# Variants of a minibinder against a Bifidobacterium phosphoribosyltransferase domain-containing protein

The target was a phosphoribosyltransferase domain-containing protein from Bifidobacterium.

Target sequence: MRNLPLVSGRFRRAACAVASVLASSALDLLAPRACAGCDRPDFLLCPSCRSLLFRPLTVPAPAYAVGLALACAPYRGPVRRIILAWKDHDNRPLDAPLCQVMADLAPALSRLIDPLLRSKPAKAILVVPAPSSAASLRKRGRVHLQPILLSLVQALKWHGLDARVESALTMDSVRTKSVQAGGRRDRSRRLAGRIAVADPSRLAGHPVLVVDDIITTGSTIRQCARSLEAVGALPLAALALAAVPPGQEDL

Starting binder sequence: MWEEFREHIDFQIRLYQEFRRGYEELARRSGGDDAEEFRRRARFVSFIIDAFRSFPDEYRRNRLQ

The predicted pose of the binder on its target:
């Protein structure tokens, strides 16, 4: 039986929170009940599914100076389930393994971009998240990429690259009605008008790495590259936690 | 699993080795600035291959942590 005499409300609230965590039934409630990738019981993320989060691959991204996007894993099976649990269900304990695999790309990424940086003025690399739609933000209520971006920046700094996060891209409101009168609209042009640069002067002359959670068709990262190039930035490469592997026709 | 990881990395390396051979062939069939551009691309693909070769060492380090 806990017997707490008169103490300040702040201290008493902290003591109550600790006591509830120490109860064995509360520990069961705090621990993941099943692996986010395969539902194996008694894991947040079982070792097998954790190992699948790092199967690095590339996909074509010709709008970028490197010509590719680099992803931590193929977007399929347990990887798909882990990422959806993380982004759709606020499964915050999954931040740590996802941050680690993004950081694990940094040595290879450094090798790929270093030749391109030697011929440019010494400017910081901007790590820029791909924009989220307003519907996605309303559904989740938070920007889920921030820990991933910071982990990548820190890993790049360990490899001697001057880098920082820059939230420079926004999604304009979709105006399907703006295309109705002419009959000349196409889907590519409408999508290109949806991504904007919030403050172009902060980007001009900077090398940029664009980061998204998932690359499917590559349409978003292509639009990001074009918007960045239009304001004088240098889109180097795109990165993601997962990507859909390319088809054979892409060779 | 280490074996599946290694097989995945080896597949990526083989894919890029084919791309490099393609650029080297385009360079042989081209003249002037085009040939030089294709040779530059083949050299950049070599950086990609080297990046993939580094992943097995990084994977082992992470498993020991």
């Amino acid at each position: 039986m806990r017997n707490l005499p008169l103490v300040s409300g702040r201290f008493r609230r902290a003591a109550c929170a600790v006591a509830s965590v120490l109860a064995s039934s509360a520990l069961d409630l705090l621990a993941p009940r099943a692996c986010a990738g395969c539902d194996r019981p008694d894991f947040l993320l079982c070792p097998s599914c954790r190992s699948l989060l790092f199967r690095p691959l590339t996909v074509p991204a010709p709008a970028y100076a490197v010509g590719l996007a680099l992803a931590c894993a193929p977007y399929r099976g347990p990887v798909r389930r882990i990422i959806l649990a993380w982004k759709d269900h606020d499964n915050r304990p999954l931040d740590a393994p996802l941050c680690q695999v993004m950081a694990d790309l940094a040595p290879a990424l450094s090798r790929l971009i270093d030749p391109l940086l030697r011929s440019k003025p010494a400017k910081a690399i901007l790590v820029v998240p791909a924009p989220s739609s307003a519907a996605s933000l309303r559904k989740r209520g938070r920007v889920h990429l921030q820990p991933i971006l910071l982990s990548l920046v820190q890993a790049l700094k360990w490899h001697g690259l001057d880098a920082r996060v820059e939230s420079a891209l926004t999604m304009d409101s979709v105006r399907t009605k703006s295309v109705q009168a002419g009959g000349r609209r196409d889907r590519s042009r409408r999508l290109a008008g949806r991504i904007a640069v919030a403050d172009p002067s902060r980007l001009a002359g900077h090398p940029v790495l664009v980061v998204d959670d998932i690359i499917t068709t590559g349409s978003t990262i292509r639009q990001c590259a074009r918007s960045l190039e239009a304001v004088g930035a240098l889109p180097l490469a795109a990165l993601a936690l997962a990507a859909v592997p390319p088809g054979q026709e892409d060779l | 699993m280490w074996e599946e990881f290694r097989e995945h990395i080896d597949f990526q390396i083989r894919l890029y080795q084919e791309f490099r051979r393609g650029y080297e062939e385009l360079a042989r069939r081209s003249g002037g600035d085009d040939a030089e551009e294709f040779r530059r691309r083949a050299r950049f693909v070599s950086f990609i291959i080297d990046a993939f070769r580094s992943f097995p060492d990084e994977y082992r380090r992470n498993r020991l942590q």

All structures and binding outcomes described here were computed, and none was measured experimentally.

## Hydrophobic positions on both helices

The first candidate changed binder phenylalanine 47 to leucine in the second helix, where the ring had rested against target Pro115. The mutation appeared beneficial to predicted binding, and this candidate became the current lead. Leu47 only grazed target Leu112 and Pro115, so the contacts did not explain the gain.

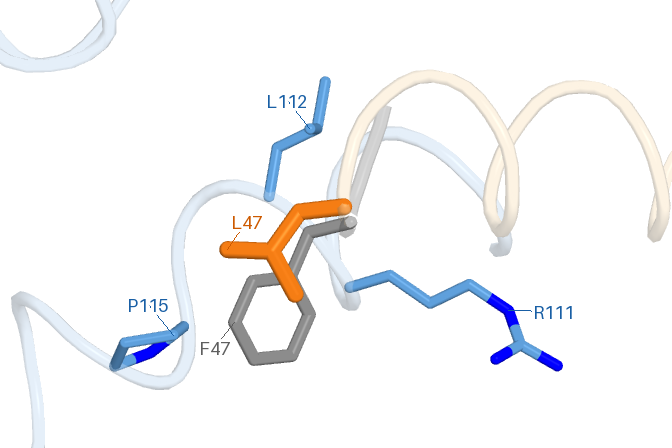
Binder phenylalanine 47 (gray) to leucine (orange), with target Arg111, Leu112 and Pro115 in blue. The close-ups each come from a single predicted structure, whose polar contacts are dashed; some don't hold up in repeat predictions, and the text doesn't count them.

The next candidate combined phenylalanine 5 to leucine, in the first helix, with alanine 51 to leucine, in the second. Binder Phe5 had touched target Phe54 and Arg55, and binder Ala51 had faced target Ala108. Applied to the current lead, the pair strongly disfavored predicted binding and was dropped. No reliable bound arrangement emerged. Leucine may have been too bulky for the space alanine occupied, although neither mutation was tested alone.

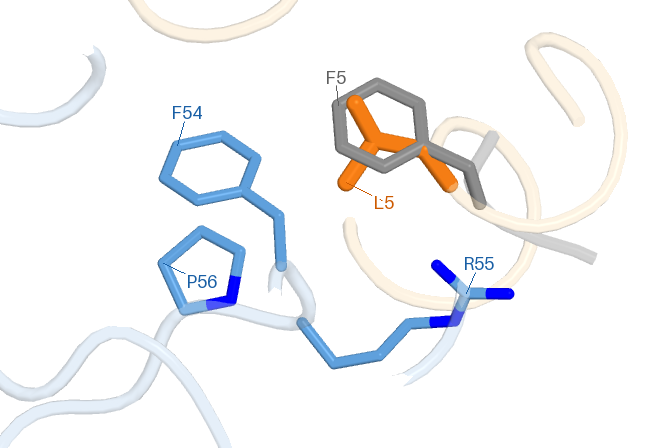
Binder phenylalanine 5 to leucine, beside target Phe54, Arg55 and Pro56.

Tyrosine 16 to leucine, in the first helix, was paired with phenylalanine 44 to isoleucine, in the second. The tyrosine had packed against target Thr58 and hydrogen-bonded to it, while the phenylalanine had met target Val66 and Leu112. With these mutations, the binder was predicted to hold the target much more firmly, and both were kept. Leu16 still touched Thr58, and Ile44 lay against target Val66 and Leu116. Binder Phe19 and Leu47 gained packing with target Leu68 and Pro115, respectively, and binder Arg41 hydrogen-bonded to the backbone of target Pro62. The two smaller side chains may together have let the helices settle more closely.

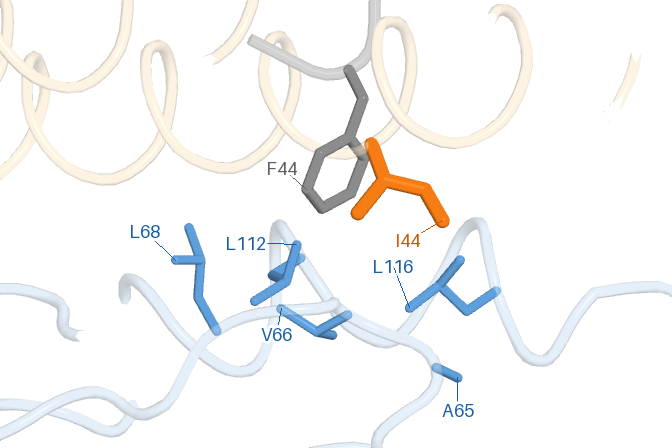
Binder phenylalanine 44 to isoleucine, near target Val66, Leu112 and Leu116.

## Along the target strand and its neighboring loops

Glutamine 12 to phenylalanine altered a first-helix residue that lay against Leu57 in a target strand. The variant was predicted to associate far less readily than the current lead and was discarded. It could not be placed on the target with confidence, suggesting that a rigid ring did not fit where the slender, polar glutamine had.

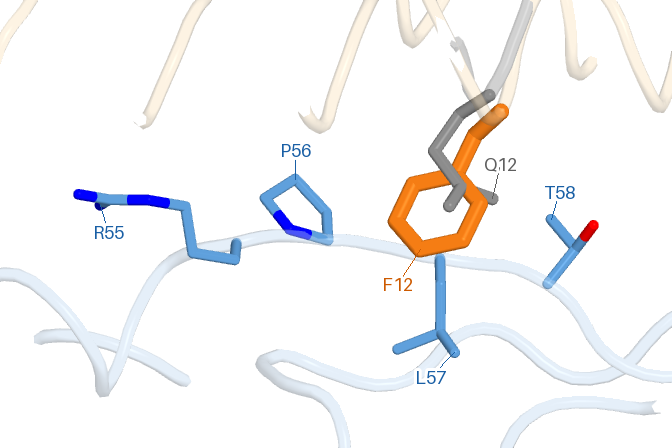
Binder glutamine 12 to phenylalanine, overlaid on the earlier design's pose near target Pro56, Leu57 and Thr58.

Isoleucine 44 to serine and phenylalanine 55 to leucine were made together in the second helix. The isoleucine had contacted target Val66 and Leu116, and the phenylalanine target Phe54, Pro56 and Ala108. Compared with the current lead, the pair produced roughly equivalent modelled binding and was not adopted. Ser44 retained Val66, and Leu55 retained Phe54 and Pro56, so leucine probably supplied much of the ring's hydrophobic packing. Nearby, binder Ile48 moved from target Leu68 to Leu70.

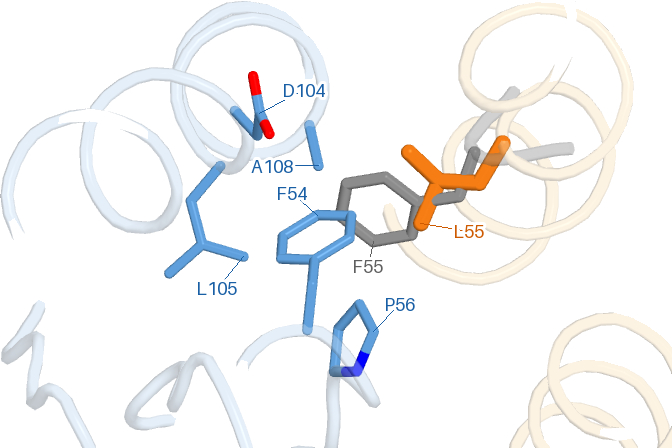
Binder phenylalanine 55 to leucine, facing target Phe54, Pro56 and Ala108.

Another candidate carried phenylalanine 5 to glutamine and arginine 40 to serine. The ring had lain against target Phe54 and Arg55, whereas the second-helix arginine had only brushed target Ala65. This binder was predicted to grip the target worse and was set aside. Gln5 still touched Arg55 and hydrogen-bonded to the Phe54 backbone, while Ser40 made no lasting contact. Lost aromatic packing was a plausible cause, apparently not offset by a new salt bridge between binder Arg63 and target Asp104, but the mutations were not separated.

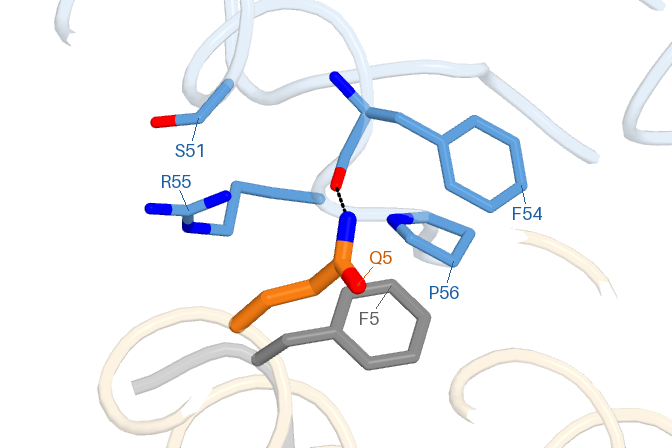
Binder phenylalanine 5 to glutamine, with target Ser51, Phe54 and Arg55.

Isoleucine 44 to asparagine came with glutamate 58 to valine, late in the second helix. The isoleucine had touched target Val66 and Leu116, and the glutamate had met target Pro107 and formed a salt bridge with target Arg111. The pair appeared inconsequential for predicted binding and was not kept. Asn44 stayed on Val66 and hydrogen-bonded to the backbone of target Ala65, while Val58 reached target Phe54 and Asp104. These gains may have balanced the loss of the salt bridge and of packing between binder His8 and Ile9 and target Pro56.

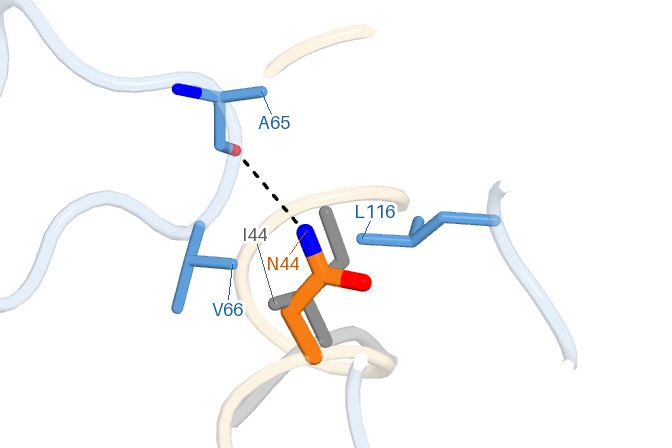
Binder isoleucine 44 to asparagine, beside target Ala65, Val66 and Leu116.

## The central hydrophobic patch and its margins

Phenylalanine 19 to methionine, in the first helix, accompanied isoleucine 48 to phenylalanine, in the second. Both original residues had touched target Leu68, and the isoleucine also target Leu112. Applied to the current lead, the mutations favored predicted binding and were carried forward. Met19 remained on Leu68, Phe48 spanned target Thr58, Val66, Leu68 and Leu112, and binder Phe52 gained target Leu70. Broader central packing probably outweighed contacts lost by binder Leu16, Arg41 and Ile44, although the gain could be assigned only to the pair.

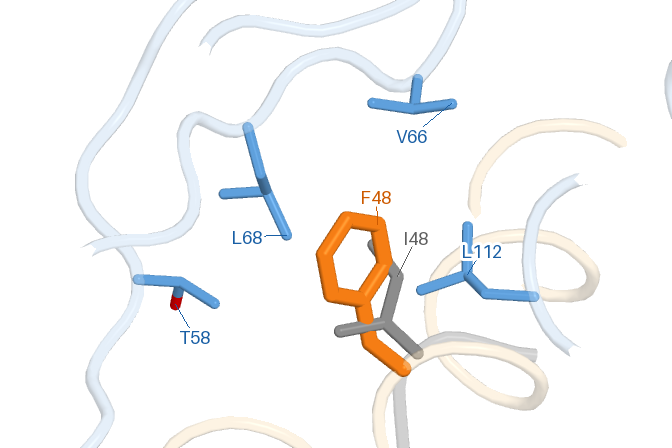
Binder isoleucine 48 to phenylalanine, among target Thr58, Val66, Leu68 and Leu112.

Methionine 1 to isoleucine was combined with arginine 40 to leucine. The binder's terminal methionine had lain along target Pro47, Ser48 and Ser51, and the arginine had skimmed target Ala65. With these mutations, the binder was expected to hold the target about as firmly, and the lead was unchanged. Ile1 kept only Ser51, and Leu40 found no stable partner, suggesting that these peripheral contacts contributed little.

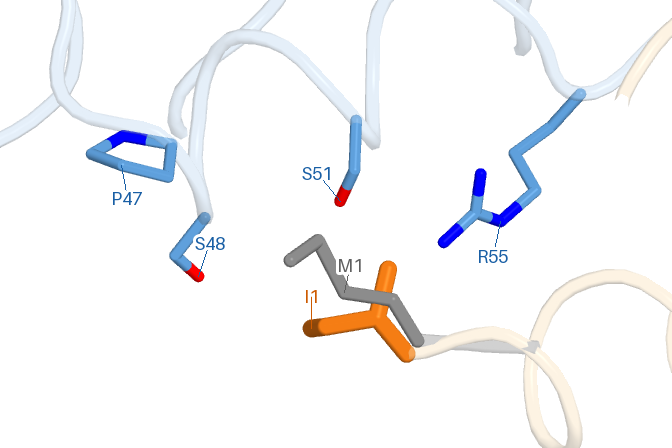
Binder methionine 1 to isoleucine, near target Pro47, Ser48 and Ser51.

Phenylalanine 48 to tyrosine and phenylalanine 52 to serine altered adjacent turns of the second helix. The first ring had contacted target Thr58, Val66, Leu68 and Leu112, and the second target Pro56, Leu57, Thr58 and Leu70. The variant was computed to associate less readily than the current lead and was dropped. Tyr48 touched Thr58, Leu70 and Leu112, but Ser52 had no persistent contact, and binder Ser54 and Glu58 lost their polar links to target Arg111. Serine probably left the strand poorly covered, though the tyrosine may also have contributed.

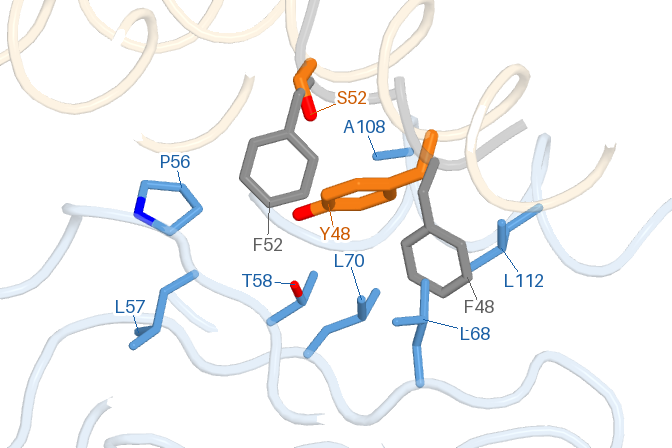
Binder phenylalanine 48 to tyrosine and phenylalanine 52 to serine, with target Pro56, Thr58, Leu70 and Leu112.

Histidine 8 to asparagine was paired with phenylalanine 48 to proline. The first-helix histidine had packed against target Arg55 and Pro56 and hydrogen-bonded to their backbone, while the phenylalanine had covered the patch around target Leu68. Relative to the current lead, the pair produced much looser predicted binding and was rejected. The binder shifted on the target, Asn8 kept the hydrogen bond to Pro56 but not to Arg55, and Pro48 reached only target Leu112. Proline may have distorted the helix as well as removing the ring, but its effect was not isolated.

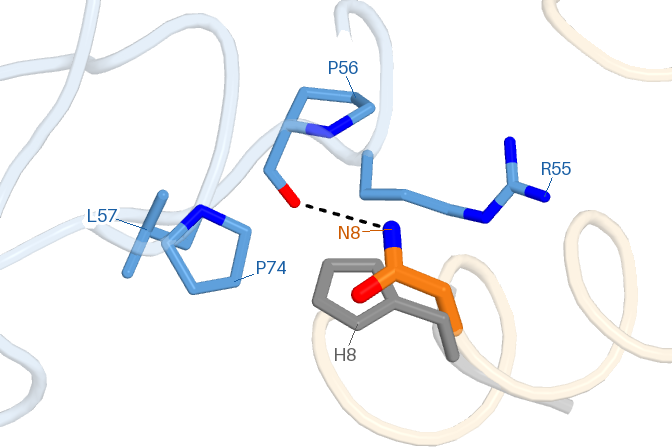
Binder histidine 8 to asparagine, beside target Arg55, Pro56 and Pro74.

Leucine 47 to alanine shortened a binder side chain that now rested on target Leu116. This binder was predicted to grip the target about the same, and leucine was retained. Ala47 made only glancing contact with target Leu112. Together with the earlier replacement of phenylalanine, this suggested that the position did not need bulk.

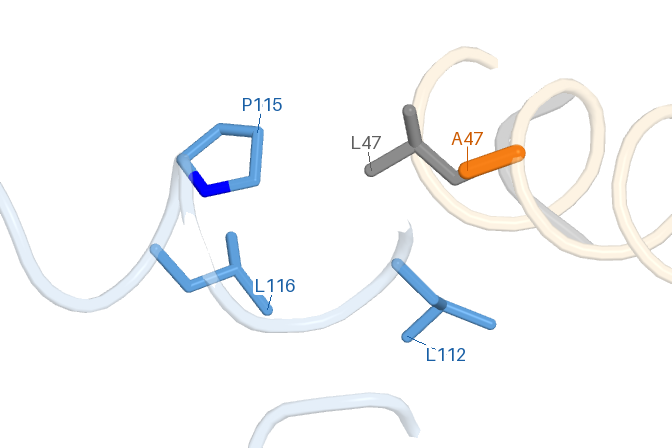
Binder leucine 47 to alanine, near target Leu112, Pro115 and Leu116.

## Around target Phe54 and the adjoining helix

Glutamine 12 to tryptophan was combined with phenylalanine 55 to leucine. The glutamine had touched target Leu57, and the phenylalanine target Phe54, Pro56, Leu105 and Ala108. The pair appeared highly detrimental to predicted binding and was discarded. No dependable placement of the binder was obtained. Because Leu55 had been tolerated in an earlier candidate and Phe12 had not, an aromatic ring at position 12 was the likelier cause.

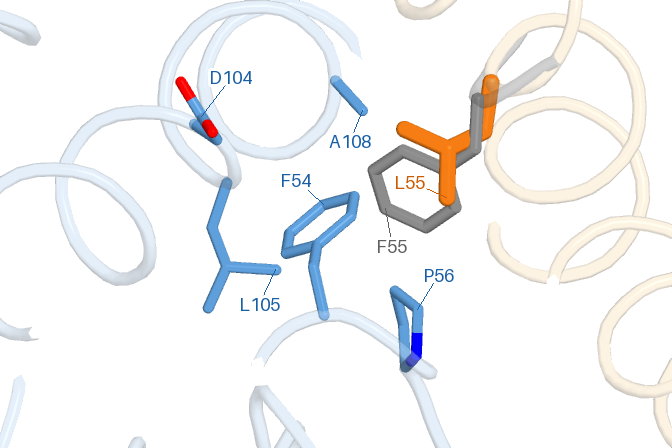
Binder phenylalanine 55 to leucine, overlaid on the earlier design's pose near target Phe54, Pro56 and Leu105.

Serine 54 to tyrosine, in the binder's second helix, came with leucine 64 to tryptophan, in its terminal loop. The serine had hydrogen-bonded to target Arg111, and the leucine had touched target Phe54. With both mutations, the modelled binder held the target about as firmly, and neither was adopted. Tyr54 lay against target Pro107, Ala108 and Arg111, while Trp64 met target Arg50, Phe54 and Val101 and hydrogen-bonded to target Asp104. The added packing may have been cancelled by loss of the serine's hydrogen bond and binder Glu58's salt bridge.

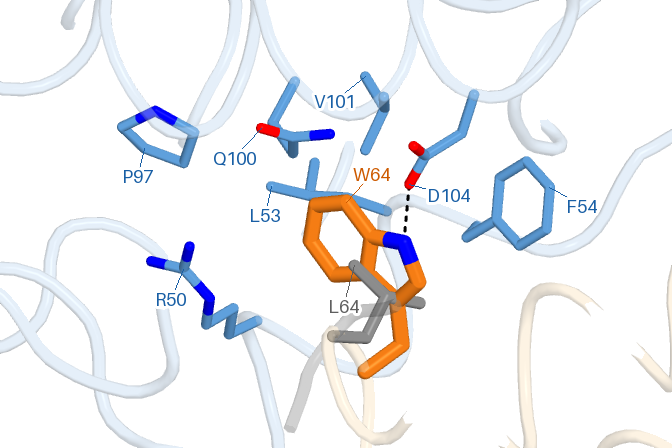
Binder leucine 64 to tryptophan, among target Arg50, Phe54, Val101 and Asp104.

Glutamate 4 to aspartate shortened a first-helix residue that lightly touched target Arg55. The variant was predicted to associate about as readily as the current lead, which stayed in place. Asp4 kept the charge and the marginal contact, consistent with a minor role, although binder Met1 lost contact with target Pro47.

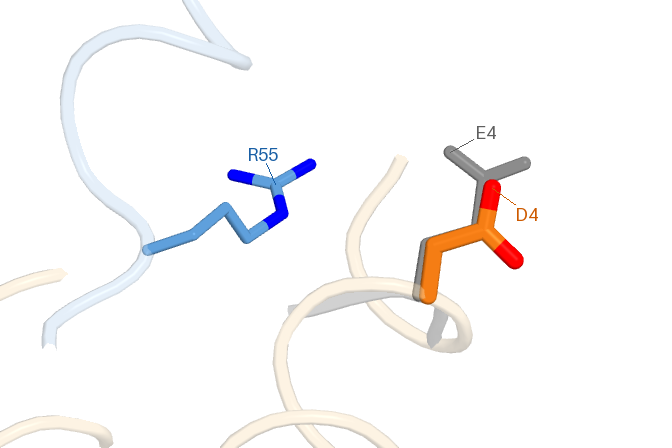
Binder glutamate 4 to aspartate, beside target Arg55.

Leucine 16 to valine was made together with phenylalanine 55 to valine. The leucine had grazed target Thr58 and Leu68, and the ring had bridged target Phe54, Pro56, Leu105 and Ala108. Compared with the current lead, the pair produced far looser computed binding and was dropped. Val16 brushed Thr58, and Val55 reached only Phe54. Valine was probably too short for a site where leucine had still reached Pro56, although its low helix propensity could have mattered at either position.

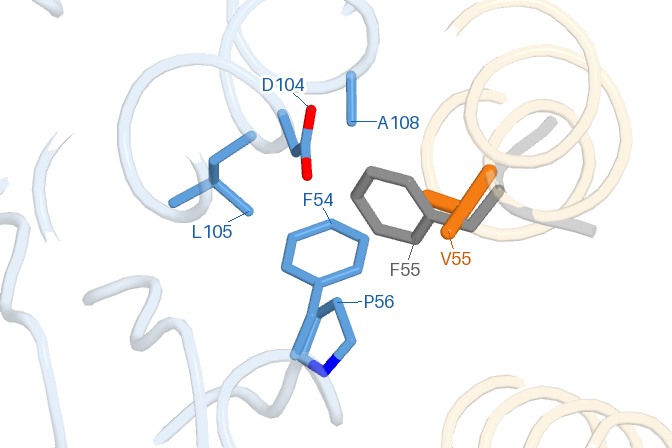
Binder phenylalanine 55 to valine, facing target Phe54, Pro56, Leu105 and Ala108.

Isoleucine 44 to leucine accompanied phenylalanine 55 to tyrosine. The isoleucine had contacted target Val66, and the phenylalanine target Phe54, Pro56, Leu105 and Ala108. This binder was predicted to grip the target worse and was not retained. Leu44 stayed on Val66, while Tyr55 kept the ring's partners except Leu105. Since position 44 had accepted other residues, a hydroxyl poorly suited to this nonpolar site was the more plausible explanation, though it was not tested alone.

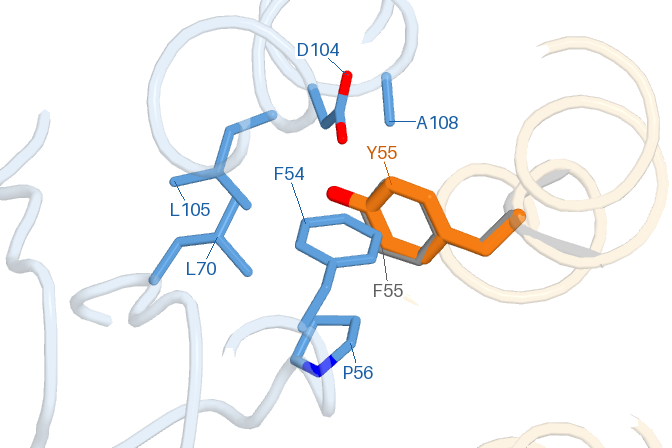
Binder phenylalanine 55 to tyrosine, with target Phe54, Pro56, Leu105 and Ala108.

## The complete interface

The best design carried tyrosine 16 to leucine, phenylalanine 19 to methionine, phenylalanine 44 to isoleucine, phenylalanine 47 to leucine and isoleucine 48 to phenylalanine. Its interface was modelled with confidence, and its predicted binding was far better than that of the starting binder.

Final binder sequence: MWEEFREHIDFQIRLLQEMRRGYEELARRSGGDDAEEFRRRARIVSLFIDAFRSFPDEYRRNRLQ

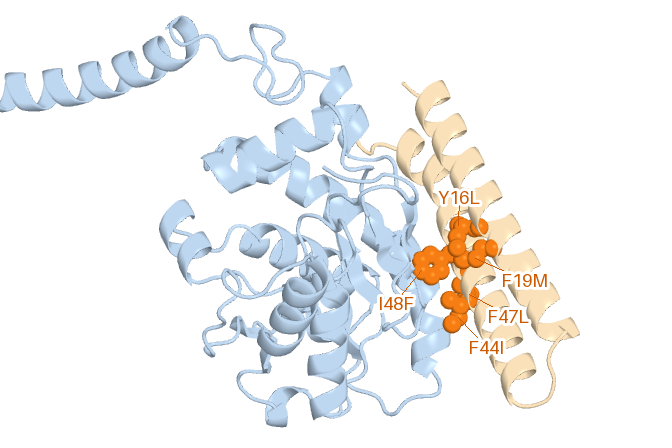
The final complex, with the target pale blue, the binder pale orange and side chains that differ from the start as orange spheres.

The predictions favored a hydrophobic ridge on the binder's second helix, with Phe48 over target Val66, Leu68 and Leu112, Phe52 along target Pro56 to Thr58, and Phe55 between target Phe54 and the helix bearing Leu105. Leucine was tolerated at position 55 in one pairing. On the first helix, they favored an aromatic Phe5, backbone hydrogen bonds from His8 and a slender Gln12. Around this core, the preferred design had nonaromatic hydrophobic residues at binder positions 16, 19, 44 and 47, while positions 1, 4, 40, 54, 58 and 64 accepted changes without benefit.

The predictions argued against an aromatic ring at binder position 12. On the less direct evidence of paired mutations, they also disfavored leucine in place of Ala51, proline at 48, serine at 52, and valine or tyrosine at 55. Overall, they favored phenylalanines on the target's central nonpolar patch, flanked by smaller or more flexible side chains.